# Shaping a minibinder interface against a DnaA domain-containing protein

The target is a chromosomal replication initiator DnaA domain-containing protein from Cereibacter sphaeroides, possibly just one domain of it.

Target sequence: MSPDLPILSEPGASLDPEAVITAMVARTGFGRETLLSRDGSYAEIVWARHELTWLLREYARISLSKLGHLMGGRDGKTILNSLRRVTQRAAADTGYREQLWSLAAFVVAHAREGQPARSRDVVILMLRAVLASELLTDAEAREAARSILGDSDG

Starting minibinder: SEEARELKRRIDELHREVNEAAREGYISKGDYSNLYILIQMLKYQYNAGISSEEQLRNMQKLVSILERVVERRMSQ

Predicted starting complex, target first:
Amino acid sequence: MSPDLPILSEPGASLDPEAVITAMVARTGFGRETLLSRDGSYAEIVWARHELTWLLREYARISLSKLGHLMGGRDGKTILNSLRRVTQRAAADTGYREQLWSLAAFVVAHAREGQPARSRDVVILMLRAVLASELLTDAEAREAARSILGDSDG
Amino acid sequence: SEEARELKRRIDELHREVNEAAREGYISKGDYSNLYILIQMLKYQYNAGISSEEQLRNMQKLVSILERVVERRMSQ
């Protein structure tokens, strides 16, 4: 059901909503005002808003009410629809699921820049990035994964 | 140590090369995101302190793999 997603550093921990938005701006190139607007836009921007809504819910863990206010004053039904669009597409389309994972991993890594993270969270994020990459050969991916896991601590 | 500082310089250079590759269109946004994650996590590991020679060696291996991957892509 849920895509395999990067794990936050601590149980119950959440990212700052502003850090999530900033990461999304960095990832997409769309401005904050564009991402948070209610007005109609190209499909690419509409999907970025759906994905930002989903990221804020999943990683900033803000309530649906607060999310509606943040996303330009959208009501709860509209927010729930955005979340549904993302999760349904990820469930139905493996390619999209991998793209969503990459987006989530980028946002988590970017939002945590300059903050401590548990070694385990770092390793998981790195391994998922290796597995998602289309640039590495199979042999390179295996070698990279071994390097990330380091020694077998036994 | 001096080896750790040299590793950091390699990571910083790799970051610049990845940014350039993305700007010039050699790698997709998705591939950029994955490389960015790896580079930022390597920077994080460095800043947290490299705790053993084995950790240093493993980070060096990963950086070498990524350098090769980026160089190959930019030569295409």

All structures here are predictions, and every binding outcome is computed from them rather than measured.

## Helix 2 and its flanks

Predicted binding is examined for the binder variant I27L+Y44N+N58R+I65D, and the result is a large loss relative to the starting design. No reliable pose emerges, so only the old contacts offer clues. Binder Tyr44 rests on target Pro116, Ala117 and Val122, a span that asparagine may not cover. Binder Ile65 lies against target Glu140, Glu143 and Ala144, where aspartate would face like charges. The starting design remains the current lead.

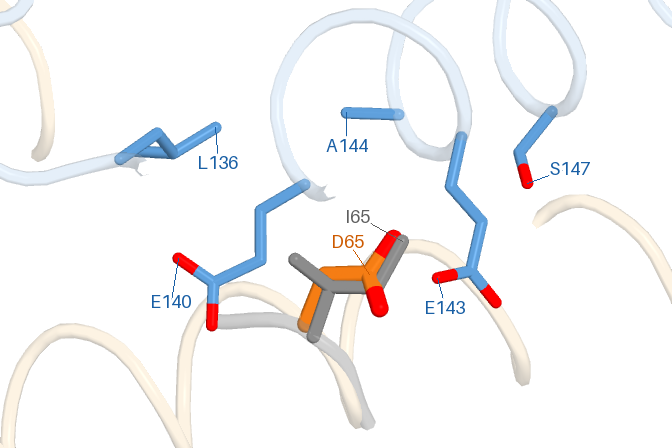
I65D near target Glu140, Glu143 and Ala144, with the variant laid onto the earlier pose (old side chain gray, new orange, target residues blue). Only one of the repeated predictions is pictured each time, with dashes for its possible hydrogen bonds; only those that persist from model to model count as bonds in the text.

Given Q40L, the variant is expected to roughly equal the current lead in binding. In helix 2, binder Gln40 hydrogen-bonds to target Glu113, whereas leucine packs against both Glu113 and Ala109. The added nonpolar contact may offset the lost bond. The replacement is not kept.

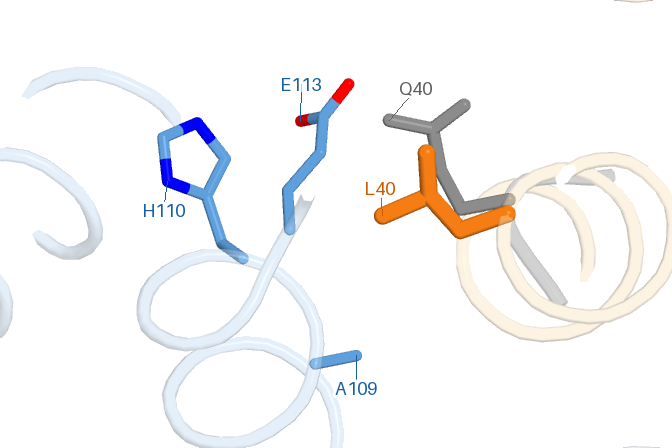
Q40L beside target Ala109, His110 and Glu113.

On this prediction, M41G would make binding stronger. Binder Met41, in helix 2, packs against target Ala109, Val122, Leu125 and Met126, while glycine only grazes Val122 and Met126. Binder Leu42 and Gln45 also lose their packing. These contacts do not explain the gain, although removing a bulky side chain might let the helix settle more comfortably. This variant becomes the current lead.

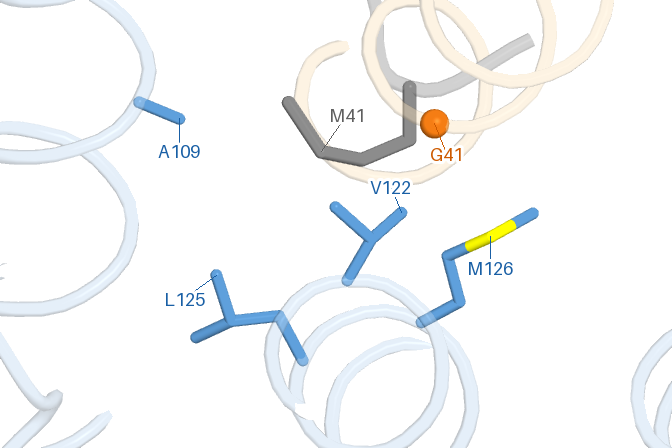
M41G facing target Ala109, Val122, Leu125 and Met126.

## Across helices 2 and 3

For I27Y+Y36W+K61M+I65E, the computed result is a large loss in binding, with no dependable pose. In the current lead, binder Ile27 and Lys61 scarcely reach the target, while Tyr36 lies on target Phe106, Ala109 and His110. Glutamate at binder position 65 again brings negative charge toward target Glu140 and Glu143. Repulsion is plausible, but the other replacements may contribute too.

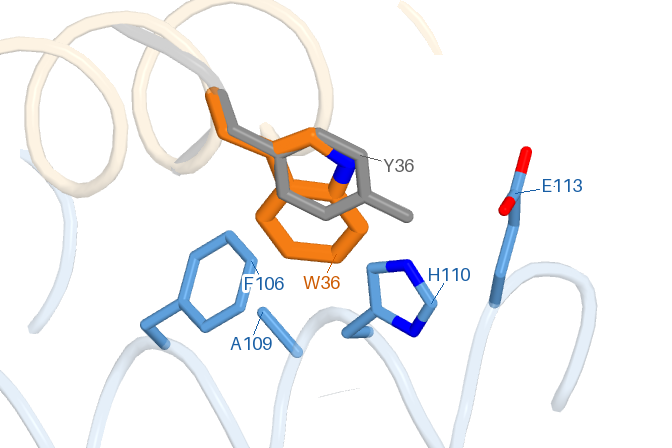
Y36W near target Phe106, Ala109, His110 and Glu113, with the variant laid onto the earlier pose.

With I37E+L38F+N58L+V69A, the variant is expected to fall far short of the current lead, and its placement is uncertain. Binder Ile37 and Leu38 normally cover a hydrophobic patch that includes target Leu125, Met126, Ala129 and Val130. Glutamate would bury a charge there, which is usually costly without a partner. Alanine also offers less surface than binder Val69 does to target Leu135 and Leu136.

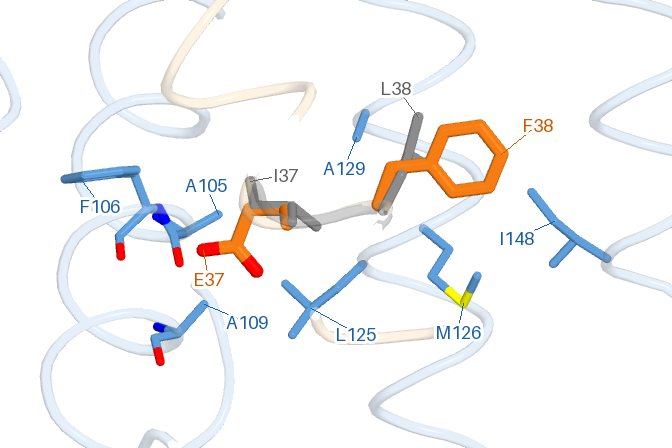
L38F and I37E near target Phe106, Leu125, Met126 and Ala129, with the variant laid onto the earlier pose.

The prediction is that Y36K+N58M+I65V+R72Y would make binding much weaker. There is no trustworthy pose to inspect. The replacements remove the ring of binder Tyr36, shorten Ile65, and take away Arg72, which forms a salt bridge with target Glu140 and a hydrogen bond to the Leu135 backbone. Their separate effects cannot be told apart.

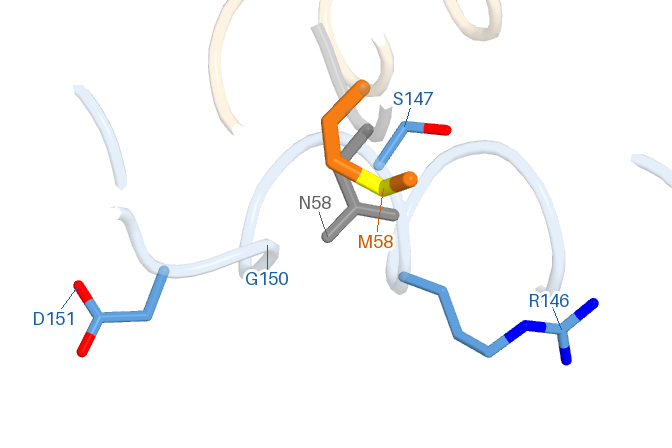
N58M beside target Arg146, Ser147, Gly150 and Asp151.

Modelled binding for G30Q+N34E+Q40K+R72G shows a loss relative to the current lead. Binder Gln30 finds no steady partner, and Lys40 only brushes target Glu113 despite their opposite charges. Binder Glu34 keeps asparagine's contacts with target Ala129 and Ala132 and adds Ser133, but places a charge on a largely nonpolar surface. Gly72 gives up arginine's interactions, and binder Asp31 loses its hydrogen bond to the target Glu134 backbone.

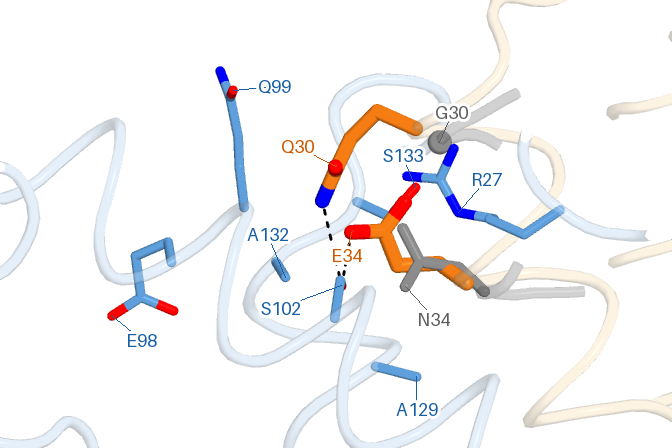
N34E and G30Q with target Arg27, Ser102, Ala129, Ala132 and Ser133.

Given S33A+L38F+Y44N+R72N, the variant is expected to bind less well than the current lead. Without a hydroxyl, binder Ala33 packs on target Arg27 instead of hydrogen-bonding to it. Binder Asn44 still reaches target Val122 but loses tyrosine's bond to the Ala117 backbone, and Asn72 makes no lasting contact. Phe38 keeps the same partners as leucine. The lost polar interactions may together account for the decline.

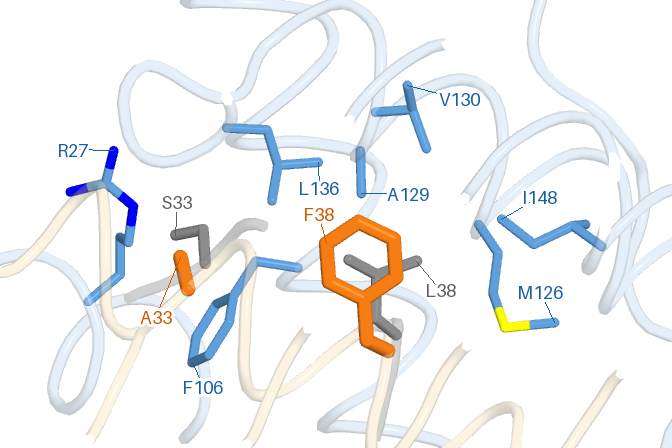
L38F and S33A with target Arg27, Phe106, Met126, Ala129 and Val130.

## The first half of helix 2 and its neighbors

On this prediction, Y36W alone would leave binding about the same. Binder Tyr36 packs on target Phe106, Ala109 and His110, while tryptophan keeps only Phe106; nearby, binder Asn34 picks up target Ser133. Another aromatic ring thus seems tolerable, which suggests that Y36W does not by itself explain the earlier loss with I27Y+Y36W+K61M+I65E. The current lead keeps its tyrosine.

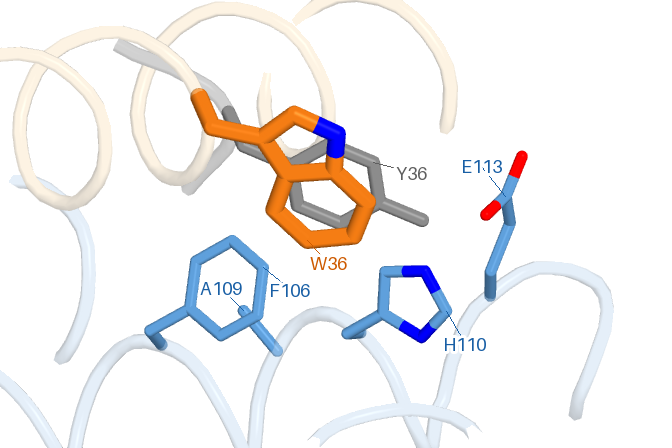
Y36W beside target Phe106, Ala109, His110 and Glu113.

Predicted binding is examined for D31E+I39V+R72Q, and the result is a gain over the current lead. Binder Glu31 stays against target Leu135 and near the like charge of Glu134, but loses aspartate's backbone hydrogen bond. Position 39 has no steady target contact before or after. Gln72 drops arginine's salt bridge and hydrogen bond, while binder Ile65 gains packing on target Leu136 and Arg68 on Glu140.

Other packing is lost, so the contacts give no clear explanation. Arg72 is evidently dispensable here, a caution against blaming its removal for earlier losses. All three replacements enter the current lead.

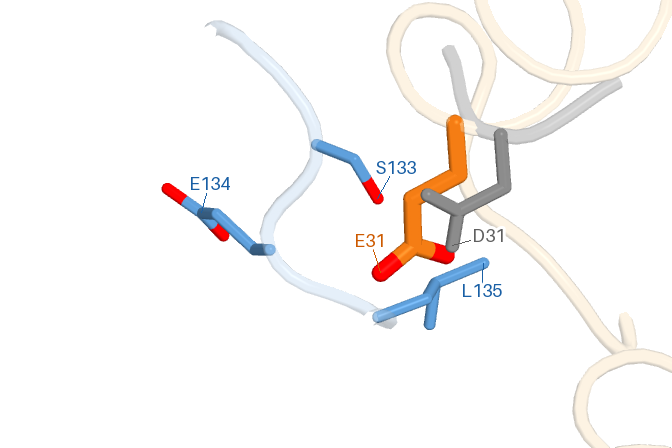
D31E beside target Ser133, Glu134 and Leu135.

With N34H+L35M+Y36N+I37V, the variant is expected to fall well below the current lead in binding. The pose shifts, and binder Asn36 only skims target Ser102, whereas tyrosine packed around Phe106 and hydrogen-bonded to Glu113. The shorter Val37 loses target Ala105, and binder Ser33 loses its bond to target Arg27. His34 adds contacts and Met35 keeps target Leu135, but these apparently cannot compensate.

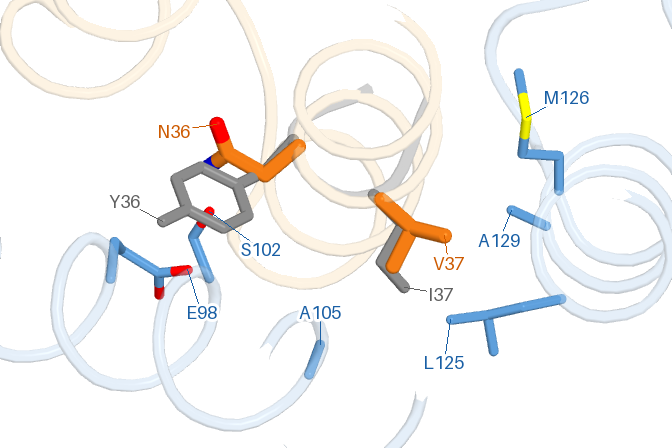
I37V and Y36N near target Ser102, Ala105, Leu125 and Ala129, with the old binder laid onto the new pose.

The model suggests that E31Q+L38A+K61E would weaken binding greatly, and it yields no convincing pose. Alanine removes most of the side chain that binder Leu38 sets against target Met126, Ala129 and Val130, possibly leaving a cavity. Binder Glu61 would bring a negative charge near target Glu143. Gln31 should relieve repulsion from target Glu134, but any such benefit is hidden.

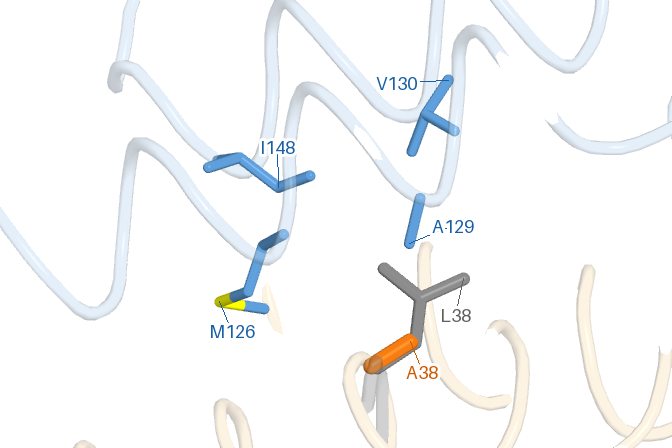
L38A facing target Met126, Ala129, Val130 and Ile148, with the variant laid onto the earlier pose.

For Y36F+L38F+Y44I+R68Q, the computed outcome is a large loss in binding. Binder Phe36 lacks the hydroxyl that bonded to target Glu113 and keeps only Phe106. Ile44 retains target Val122 but loses Ala117 and Ser119, and Gln68 cannot form arginine's salt bridge with target Glu140. Phe38 keeps leucine's partners. Several polar anchors vanish together, which may outweigh a new bond from binder Asn34 to the target Ala129 backbone.

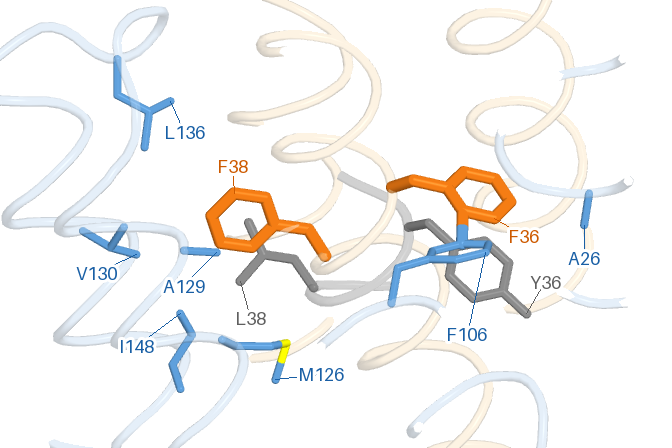
L38F and Y36F with target Phe106, Met126, Ala129, Val130 and Ile148.

Given Y32L+L38F+V69I, the variant is expected to bind far less well than the current lead. Binder Phe38 additionally reaches target Ile148, and Ile69 adds Leu136 and Glu140. However, the pose shifts, and binder Leu32 and Ser33 lose the contacts these positions made with target Arg27 and Phe106. Either extra bulk or the missing Tyr32 ring could unseat the helix. Touching more residues locally need not improve the overall fit.

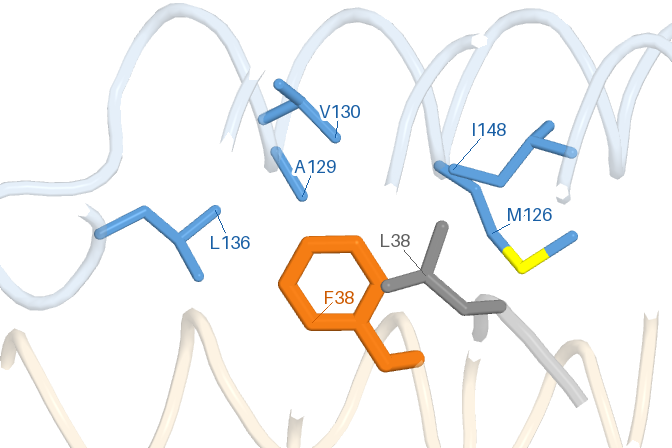
L38F among target Met126, Ala129, Val130, Leu136 and Ile148.

## Around target Glu113 and Arg27

On this prediction, Q40L would make little difference to the current lead's binding. In this background, binder Gln40 simply packs on target Glu113. Leucine adds Ala109, and binder Asn34 gains target Ala132, yet the extra contact brings no clear benefit. The position appears to accept either side chain, and glutamine stays.

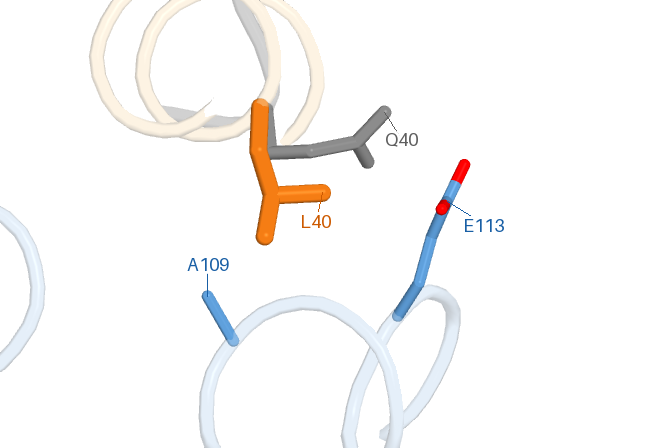
Q40L beside target Ala109 and Glu113.

Modelled binding for S33A+Y36W+K43V shows a large loss relative to the current lead. The pose moves, leaving binder Trp36 in faint contact with target Leu8 and Ala105, away from Phe106. Ala33 loses serine's hold on target Arg27 and Phe106, and Val43 loses lysine's light touch on Glu113. Since Y36W alone was tolerated in an earlier lead, the other replacements or their combination with it may be responsible.

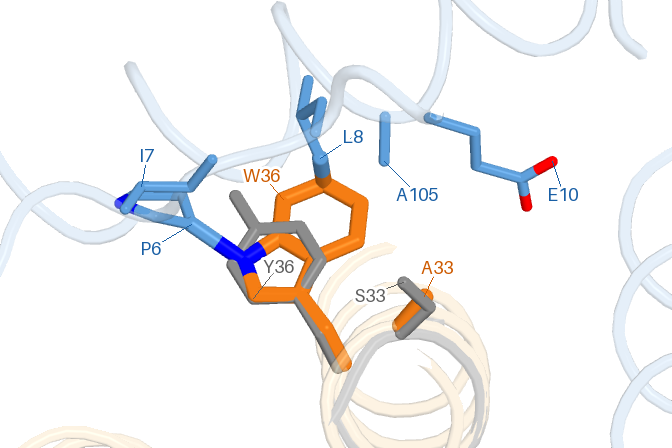
Y36W and S33A with target Pro6, Ile7, Leu8, Glu10 and Ala105, the old binder laid onto the new pose.

With A4E+A22G+Q40L+K61R, the variant is expected to surpass the current lead in binding. Binder positions 4 and 22, in helix 1, make no steady target contact, and Arg61 grazes target Glu143 and Ser147 just as lysine did. Leu40 again adds target Ala109. Elsewhere, binder Ser33 gains hydrogen bonds to target Ser102, while Lys29 loses a salt bridge with target Glu44.

Because Q40L alone was neutral, the gain may come from a subtle adjustment by the set as a whole. All four replacements pass into the current lead.

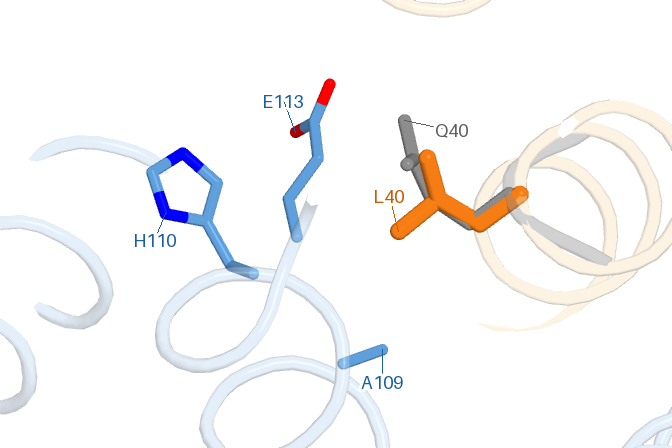
Q40L beside target Ala109, His110 and Glu113.

The prediction is that K29H would make binding weaker. Binder Lys29, near the start of helix 2, only brushes target Arg27 and Thr28, whereas histidine packs on Arg27 and forms a backbone hydrogen bond with it. These added contacts do not explain the loss. Giving up a positive charge near target Glu44 might matter, although that salt bridge is already absent from the current lead. Lysine stays.

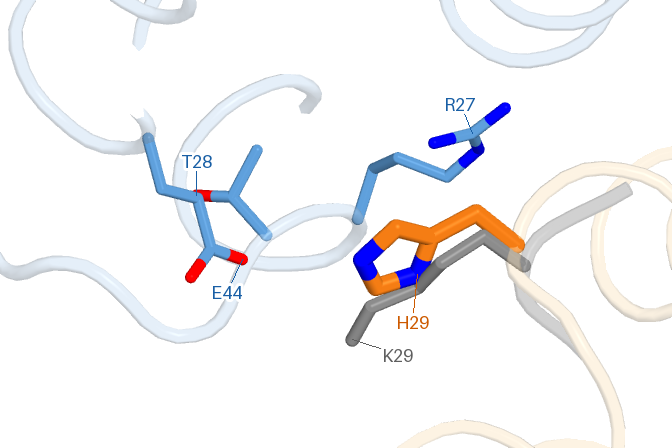
K29H near target Arg27, Thr28 and Glu44.

## The whole interface

The best design overall carries A4E+A22G+D31E+I39V+Q40L+M41G+K61R+R72Q. It is predicted to bind far better than the starting design, and its interface is modelled with confidence.

Final minibinder: SEEERELKRRIDELHREVNEAGREGYISKGEYSNLYILVLGLKYQYNAGISSEEQLRNMQRLVSILERVVEQRMSQ

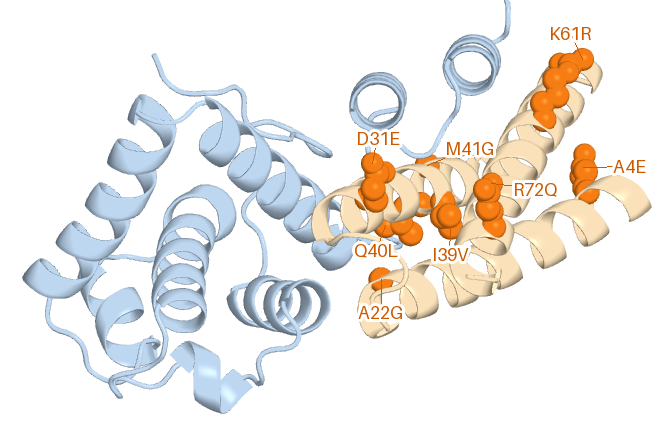
The final complex, with the target pale blue, the binder pale orange and side chains that differ from the start shown as orange spheres.

The predictions favor a binder whose helix 2 lays aliphatic side chains, Ile37 and Leu38, on target Leu125, Met126, Ala129 and Val130. Beside them, glycine is preferred to methionine at binder position 41, the only replacement to improve predicted binding alone. Aromatic binder residues flank this core: Tyr32 and Tyr36 meet target Phe106, with Tyr36 also bonding to Glu113, and Tyr44 covers target Val122 while bonding to the Ala117 backbone.

Polar anchors complete this face. Binder Ser33 offers a small hydroxyl to target Arg27 and Ser102, Glu31 bonds to target Ser133 and the Glu134 backbone, and Lys43 pairs with target Glu113. Position 40 accepts glutamine or leucine, while position 29 favors lysine over histidine. On helix 3, the favored design sets nonpolar Leu62, Ile65 and Val69 against target Leu135, Leu136, Ala144 and Ile148, and pairs Arg68 with target Glu140. Arginine at position 72 is not required.

The predictions argue against acidic residues at binder positions 37, 61 and 65, against shrinking or enlarging Leu38, and against losing the Ser33 hydroxyl or the rings at 32, 36 and 44. These warnings come from combined replacements, so each is an inference. Throughout, the models appear to favor a well-seated helix over added contact for its own sake.